Shaping a minibinder against an RNase H domain

A tyrosine flanked by two arginines sat in a loop of the target, an RNase H type-1 domain-containing protein from Chloroflexota. The binder was a 65-residue helical miniprotein, and each variant was made from the best design so far, called the working design. All structures and effects on binding described here were computed, and none was measured.

Target sequence: MSVNKVIIHADGAARGNPGPAAIGATIKDEQGKLLAGISRHIGSTTNNQAEYRAVIAALEKAIGLGARHVEFRSDSELVVKQLNGRYRVKNAGLRLLYQQVVKLIGSLQGFTIAYVPRSRNTEADALANKALDRL

Starting binder sequence: DLDRELRRHFKEEGVPLHHYPVNWEEVLRVYSEALAAGRSEEEAFAAVRAFARRLKARLDRAPEV

Structure prediction before any mutation:
Amino acid sequence: MSVNKVIIHADGAARGNPGPAAIGATIKDEQGKLLAGISRHIGSTTNNQAEYRAVIAALEKAIGLGARHVEFRSDSELVVKQLNGRYRVKNAGLRLLYQQVVKLIGSLQGFTIAYVPRSRNTEADALANKALDRL
Amino acid sequence: DLDRELRRHFKEEGVPLHHYPVNWEEVLRVYSEALAAGRSEEEAFAAVRAFARRLKARLDRAPEV
Repeated sequence: MSVNKVIIHADGAARGNPGPAAIGATIKDEQGKLLAGISRHIGSTTNNQAEYRAVIAALEKAIGLGARHVEFRSDSELVVKQLNGRYRVKNAGLRLLYQQVVKLIGSLQGFTIAYVPRSRNTEADALANKALDRL
Repeated sequence: DLDRELRRHFKEEGVPLHHYPVNWEEVLRVYSEALAAGRSEEEAFAAVRAFARRLKARLDRAPEV
């Protein structure tokens, strides 16, 4: 059964900047039912690269589930502001990841992203740390 | 269809869609609210173009971080 709209919380974490990194995400329907979770090691990255990799992975999963509308939540102010057009992306490595996100968003009918504090992003944070702890 | 027309009017205002994550729900709302206010379809598309111009100006002023 495909869904039309999902709410995504995502987090990227690295132990060092750069260092061993992982991503975590939850994809839920509008009623809060968990449709998918992500908990995955992603190699060695910077903190900001891990955050963008979490966005990419979560969007790819949501699109694969059939989502046409995404409400995205992130505890990275930089990522949120860059994806809302409040900042342009300076770092060349991040720009490549940013462009991948924009391409994925372009396949959706609706996309919003908003900042949430880490204390309200605990599920995604726990999933990322679970992957890091298994190293 | 309407999604295609909205994207076309937006693109004509110089917002490079491959570089900016445009919120198409908001764009549709601009169009729909114009119609609900009694404006013609042509006027609703003009409102969309005006919205696109404001967005482009904001994006062009954004600092690099």

The first variant carried D60N in the binder's third helix, and predicted binding was essentially unchanged. Neither it nor the starting design could be placed reliably on the target, so the starting design stayed.

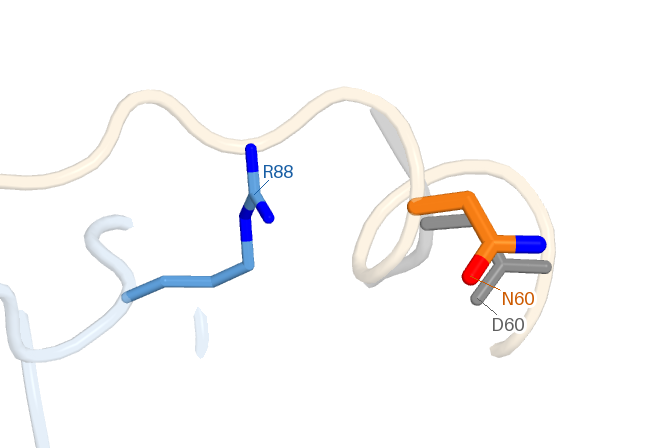
The D60N mutation is shown with target R88, with the old side chain gray, the new one orange and the target blue. Here and below, any dashes link polar atoms that lie close in one sampled model; some don't hold up in repeat predictions, and the text doesn't count them.

W24Y, in the second helix, greatly increased predicted affinity. The binder now took a defined position, with Y24 lying against target H69, Q109 and G110 and hydrogen bonding to Q109. A smaller aromatic ring bearing a hydroxyl may have suited this partly polar patch better than tryptophan did. This variant became the working design.

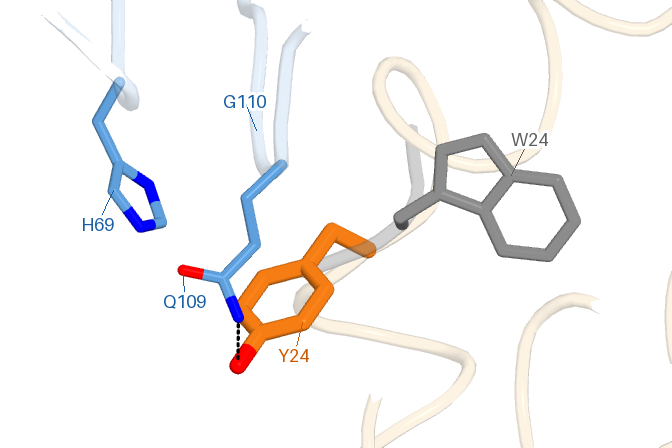
W24Y is shown with target H69, Q109 and G110.

With A62E, in the binder's C-terminal tail, the modelled interface deteriorated sharply. Alanine had rested against target Y87, whereas glutamate lay against R86, keeping the backbone hydrogen bond to R88. Binder R58 lost its contact with R86, though binder V65 gained a backbone bond to target K90. An acid might seem suited to this basic loop, but leaving Y87 plausibly cost more than the charge repaid. Alanine was retained.

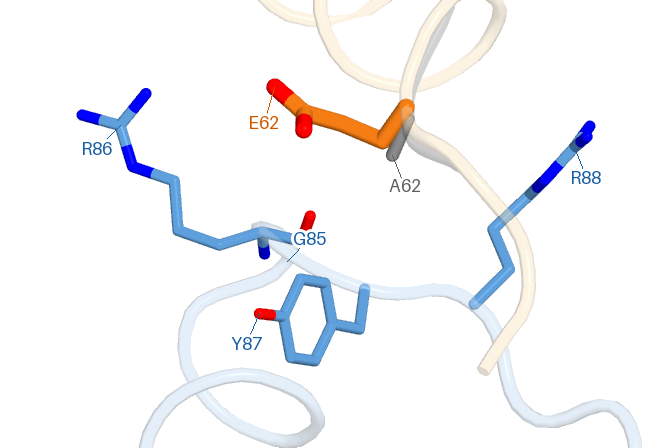
A62E is shown with target G85, R86, Y87 and R88.

The neighbouring tail mutation P63F was predicted to make binding far worse and was discarded. Proline had contacted target Y87 while its backbone bonded to that of R88; with phenylalanine, the binder had no reliable placement. Proline's rigid ring probably helped hold the tail in shape.

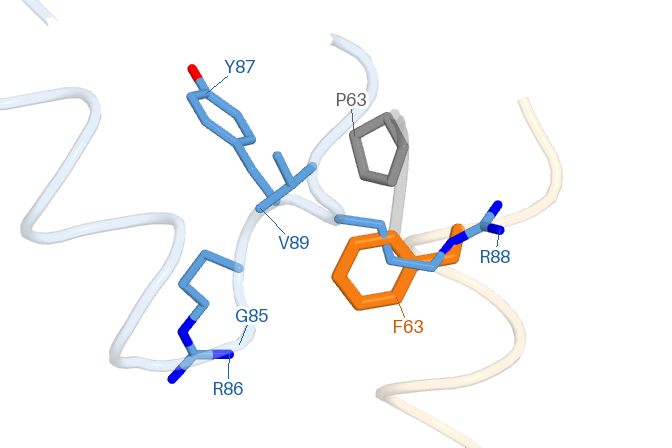
P63F, laid onto the earlier design's pose, is shown with target G85 through V89.

The next variant combined D3P, H18L and L59V, one in each helix, and predicted affinity decreased greatly. P3 lost aspartate's hydrogen bond to target Q109, and V59 only grazed G85, where leucine had packed. L18 kept histidine's contacts with target V102 and I105 and added Y98. Gains elsewhere, including a bond from binder R58 to the target N84 backbone, did not compensate. No single mutation could be blamed, and none was kept.

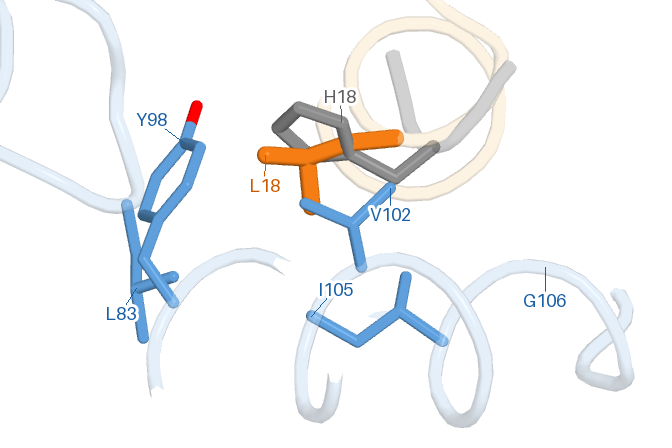
H18L is shown with target L83, Y98, V102 and I105.

H18M and P21A, both in the second helix, together improved the modelled interface. M18 reached target L83 and Y98 as well as V102 and I105, a largely hydrophobic surface that should suit a flexible, nonpolar chain. A21 gave up proline's contact with target L108 but kept I105, G110 and the backbone bond to F111. Both entered the working design, their separate contributions unknown.

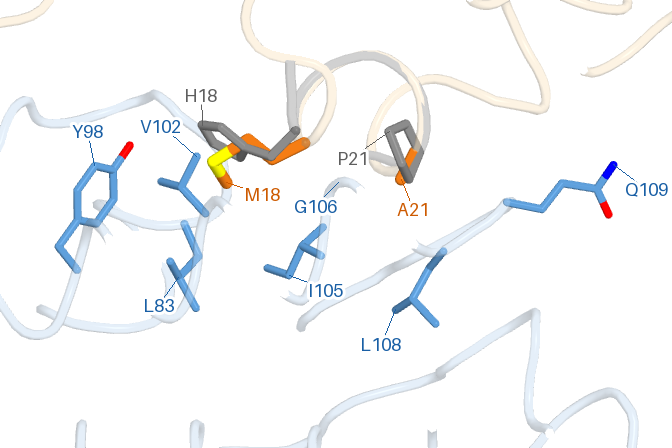
H18M and P21A are shown with target L83, Y98, V102, I105 and L108.

A variant with M18Y was predicted to bind worse. Tyrosine hydrogen bonded to target Y98 and still met V102 and I105, but it lost L83, and binder R58 came near the like-charged target R86. Nonpolar fit seemed to be worth more here than an added hydrogen bond, and methionine stayed.

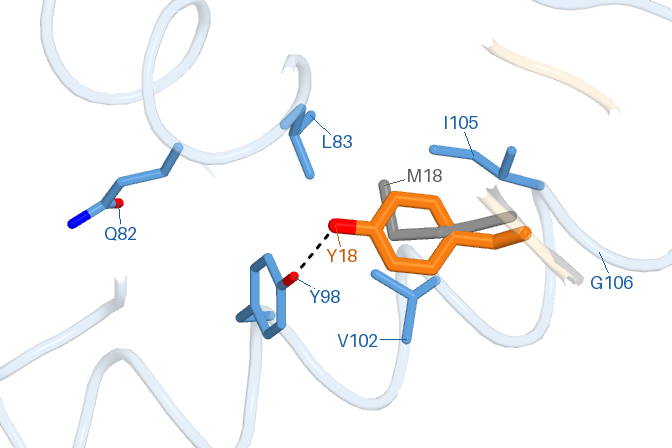
M18Y is shown with target L83, Y98, V102 and I105.

E64D, in the tail, decreased predicted affinity. Both acids formed a salt bridge with target R88 and touched K90, but only glutamate also packed along R88. Its extra methylene may have mattered more than the backbone bond to R88 that binder D60 gained in this variant. Glutamate was kept.

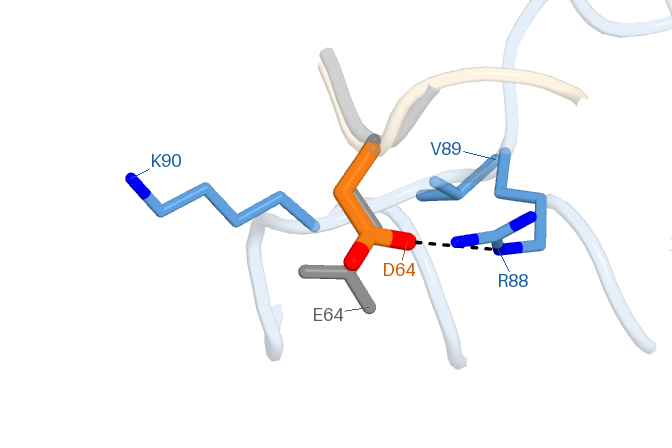
E64D is shown with target R88, V89 and K90.

When D3E and L59M were made together, the modelled interface deteriorated. E3 still bonded to target Q109 but lacked the salt bridge to R68 that aspartate made in the working design, while M59 only brushed target G85 and R88. Either change could have been responsible, and both were dropped.

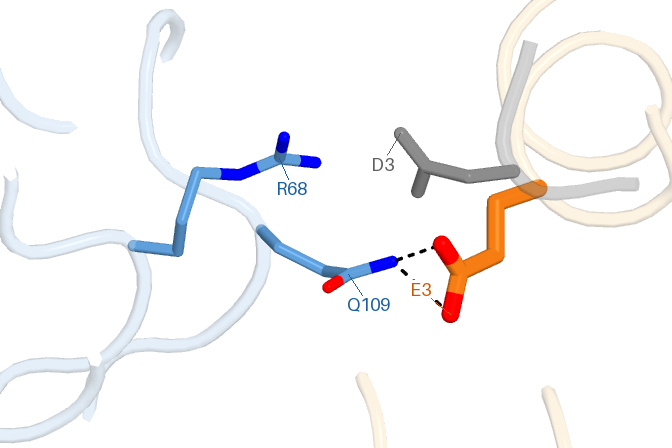
D3E is shown with target R68 and Q109.

Pairing P16L, in the loop before the second helix, with A21G greatly decreased predicted affinity. Position 16 remained at the margin of the interface. G21 preserved the backbone bond to target F111 but no longer packed against I105 and G110. Losing that methyl group, or loosening the backbone at either site, might explain the result. Neither mutation was adopted.

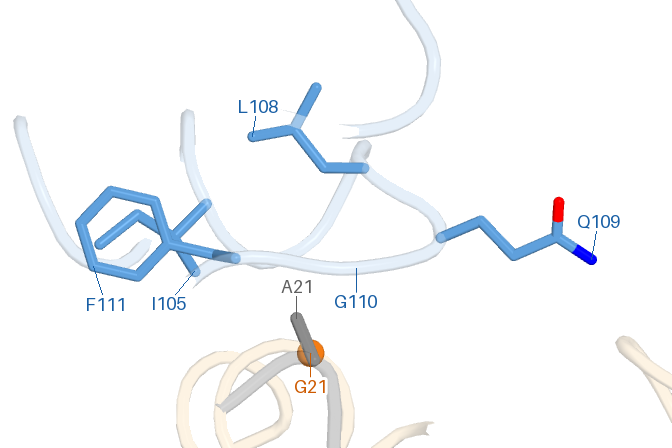
A21G is shown with target I105, G110 and F111.

The variant carrying Y20S, in the second helix, and L59N was predicted to bind far worse and was set aside. The local changes explained little: S20 lost only a faint contact with target Q109, and N59 still met G85. Elsewhere, binder M18 left target L83 and I105, and binder R7 moved its hydrogen bond from the backbone of G106 to that of Q109, suggesting a wider shift in fit.

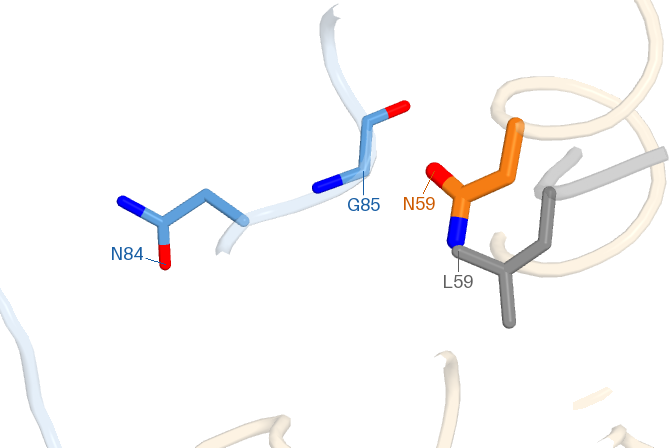
L59N is shown with target N84 and G85.

L17Y and A21Y placed tyrosines in the second helix, and the modelled interface deteriorated greatly. Position 17 moved from target G106 to V102, while Y21 spread over I105, G106, L108 and Q109. Binder R7 lost its bonds to the target backbone at G106 and L108, and binder M18 lost L83. The added bulk may have displaced these neighbours, and the pair was rejected.

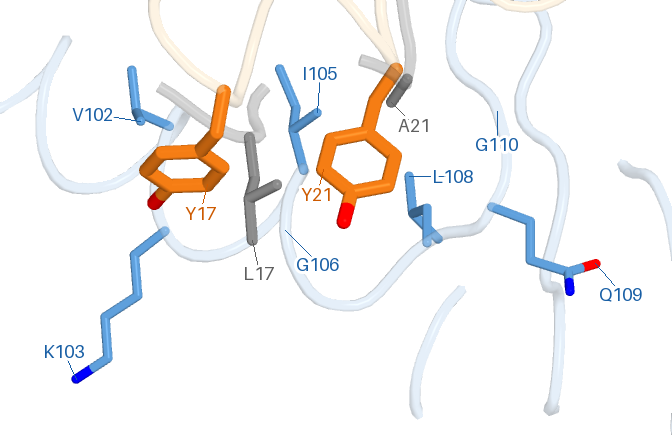
L17Y and A21Y are shown with target V102, I105, G106, L108 and Q109.

In the tail, A62R increased predicted affinity and was carried forward. Where alanine had packed only against target Y87, arginine lay along G85, R86, Y87 and R88. The backbone bond to R88 remained, and binder D60 gained one too. Set beside A62E, this suggested that covering the loop while keeping Y87 mattered more than complementing its charge.

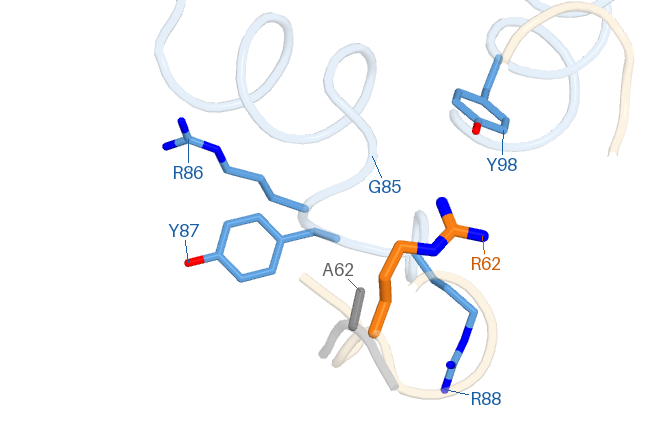
A62R is shown with target G85 through R88 and Y98.

A variant combining E13Q in the first helix with H19F and Y20L in the second was predicted to bind better. F19 settled against target G85, which histidine had only skimmed; glycine leaves its backbone accessible to a flat ring. Q13 and L20 made no lasting target contact, and binder A21 lost I105. F19 was a plausible but unisolated cause, and all three mutations joined the working design.

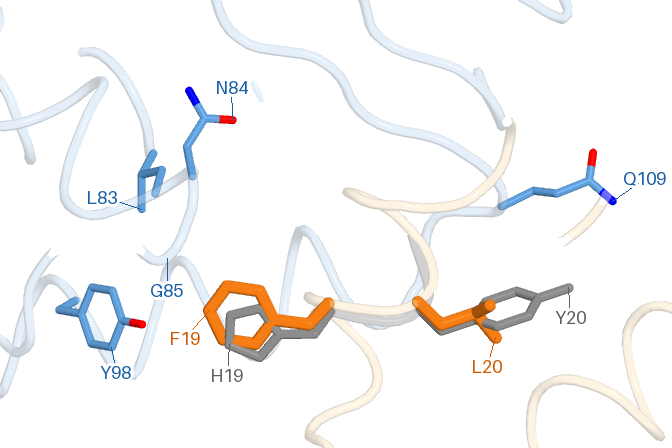
H19F and Y20L are shown with target L83, N84, G85, Y98 and Q109.

L17Y, made alone, decreased predicted affinity. Tyrosine rested against target G106 just as leucine had, so the contacts did not explain the difference. Leucine remained.

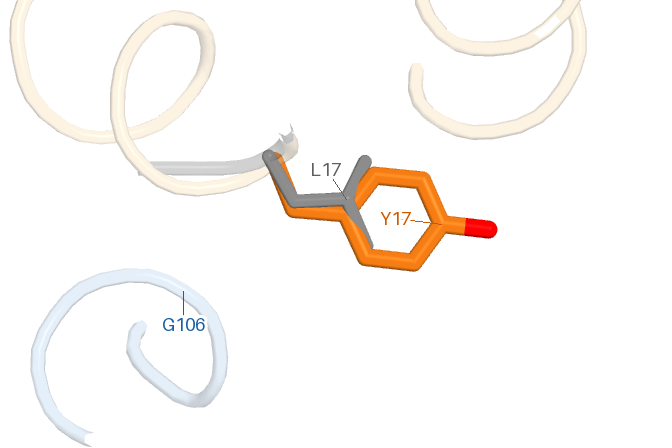
L17Y is shown with target G106.

With R7S in the first helix and V65Y at the C terminus, the design was predicted to bind far worse. The short serine lost arginine's bond to the target G106 backbone. Y65 kept its backbone bonds and its contact with target Y87 but lost L78, and binder Y24 slipped off H69 and G110. The effects could not be separated, and both mutations were discarded.

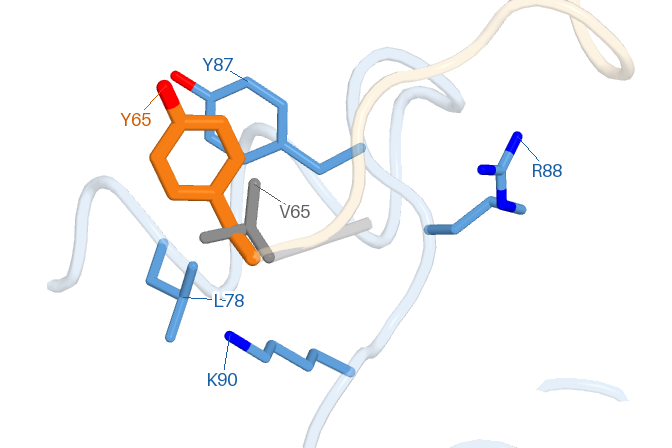
V65Y is shown with target L78, Y87, R88 and K90.

L59I left predicted affinity about the same. Isoleucine gave up the contact with target G85, as did binder R62, but R62 gained a bond to the Y87 backbone and binder A21 regained I105. These changes may have offset one another, and the working design kept leucine.

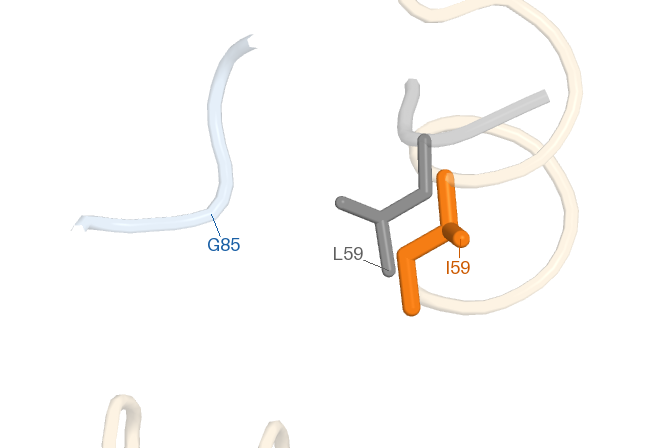
L59I is shown with target G85.

The best design overall carried E13Q, H18M, H19F, Y20L, P21A, W24Y and A62R. It had a confidently modelled interface and was predicted to bind far better than the start.

Final binder sequence: DLDRELRRHFKEQGVPLMFLAVNYEEVLRVYSEALAAGRSEEEAFAAVRAFARRLKARLDRRPEV

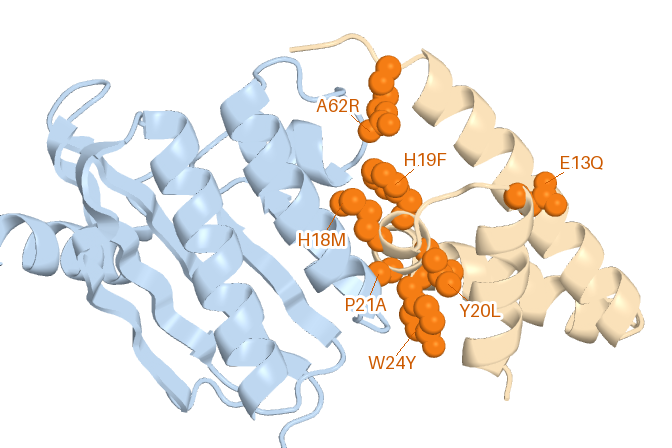
The whole final complex is shown with the target pale blue, the binder pale orange and the side chains that differ from the start as orange spheres.

The predictions favored a binder that held two regions of this target. Around target V102 through F111, they favored tyrosine at binder position 24, against H69, Q109 and G110, and a flexible nonpolar chain such as methionine at 18, against L83, V102 and I105. Alanine at 21 accompanied backbone pairing with F111, with leucine at 17 on G106. Binder D3 and R7 supplied hydrogen bonds to Q109 and the G106 backbone.

Along the target's Y87 loop, the favored design placed phenylalanine at binder position 19 against G85 and bonded its tail backbone to R88 and K90. That tail had a long arginine at 62, a rigid proline at 63, glutamate at 64 and a compact valine at 65 against L78 and Y87. The predictions argued against tyrosine at 17 or 18, glutamate at 62, phenylalanine at 63 and a shorter acid at 64. Less certainly, because these came only in combinations, they also disfavored replacing D3 or R7, glycine or tyrosine at 21, and tyrosine at 65.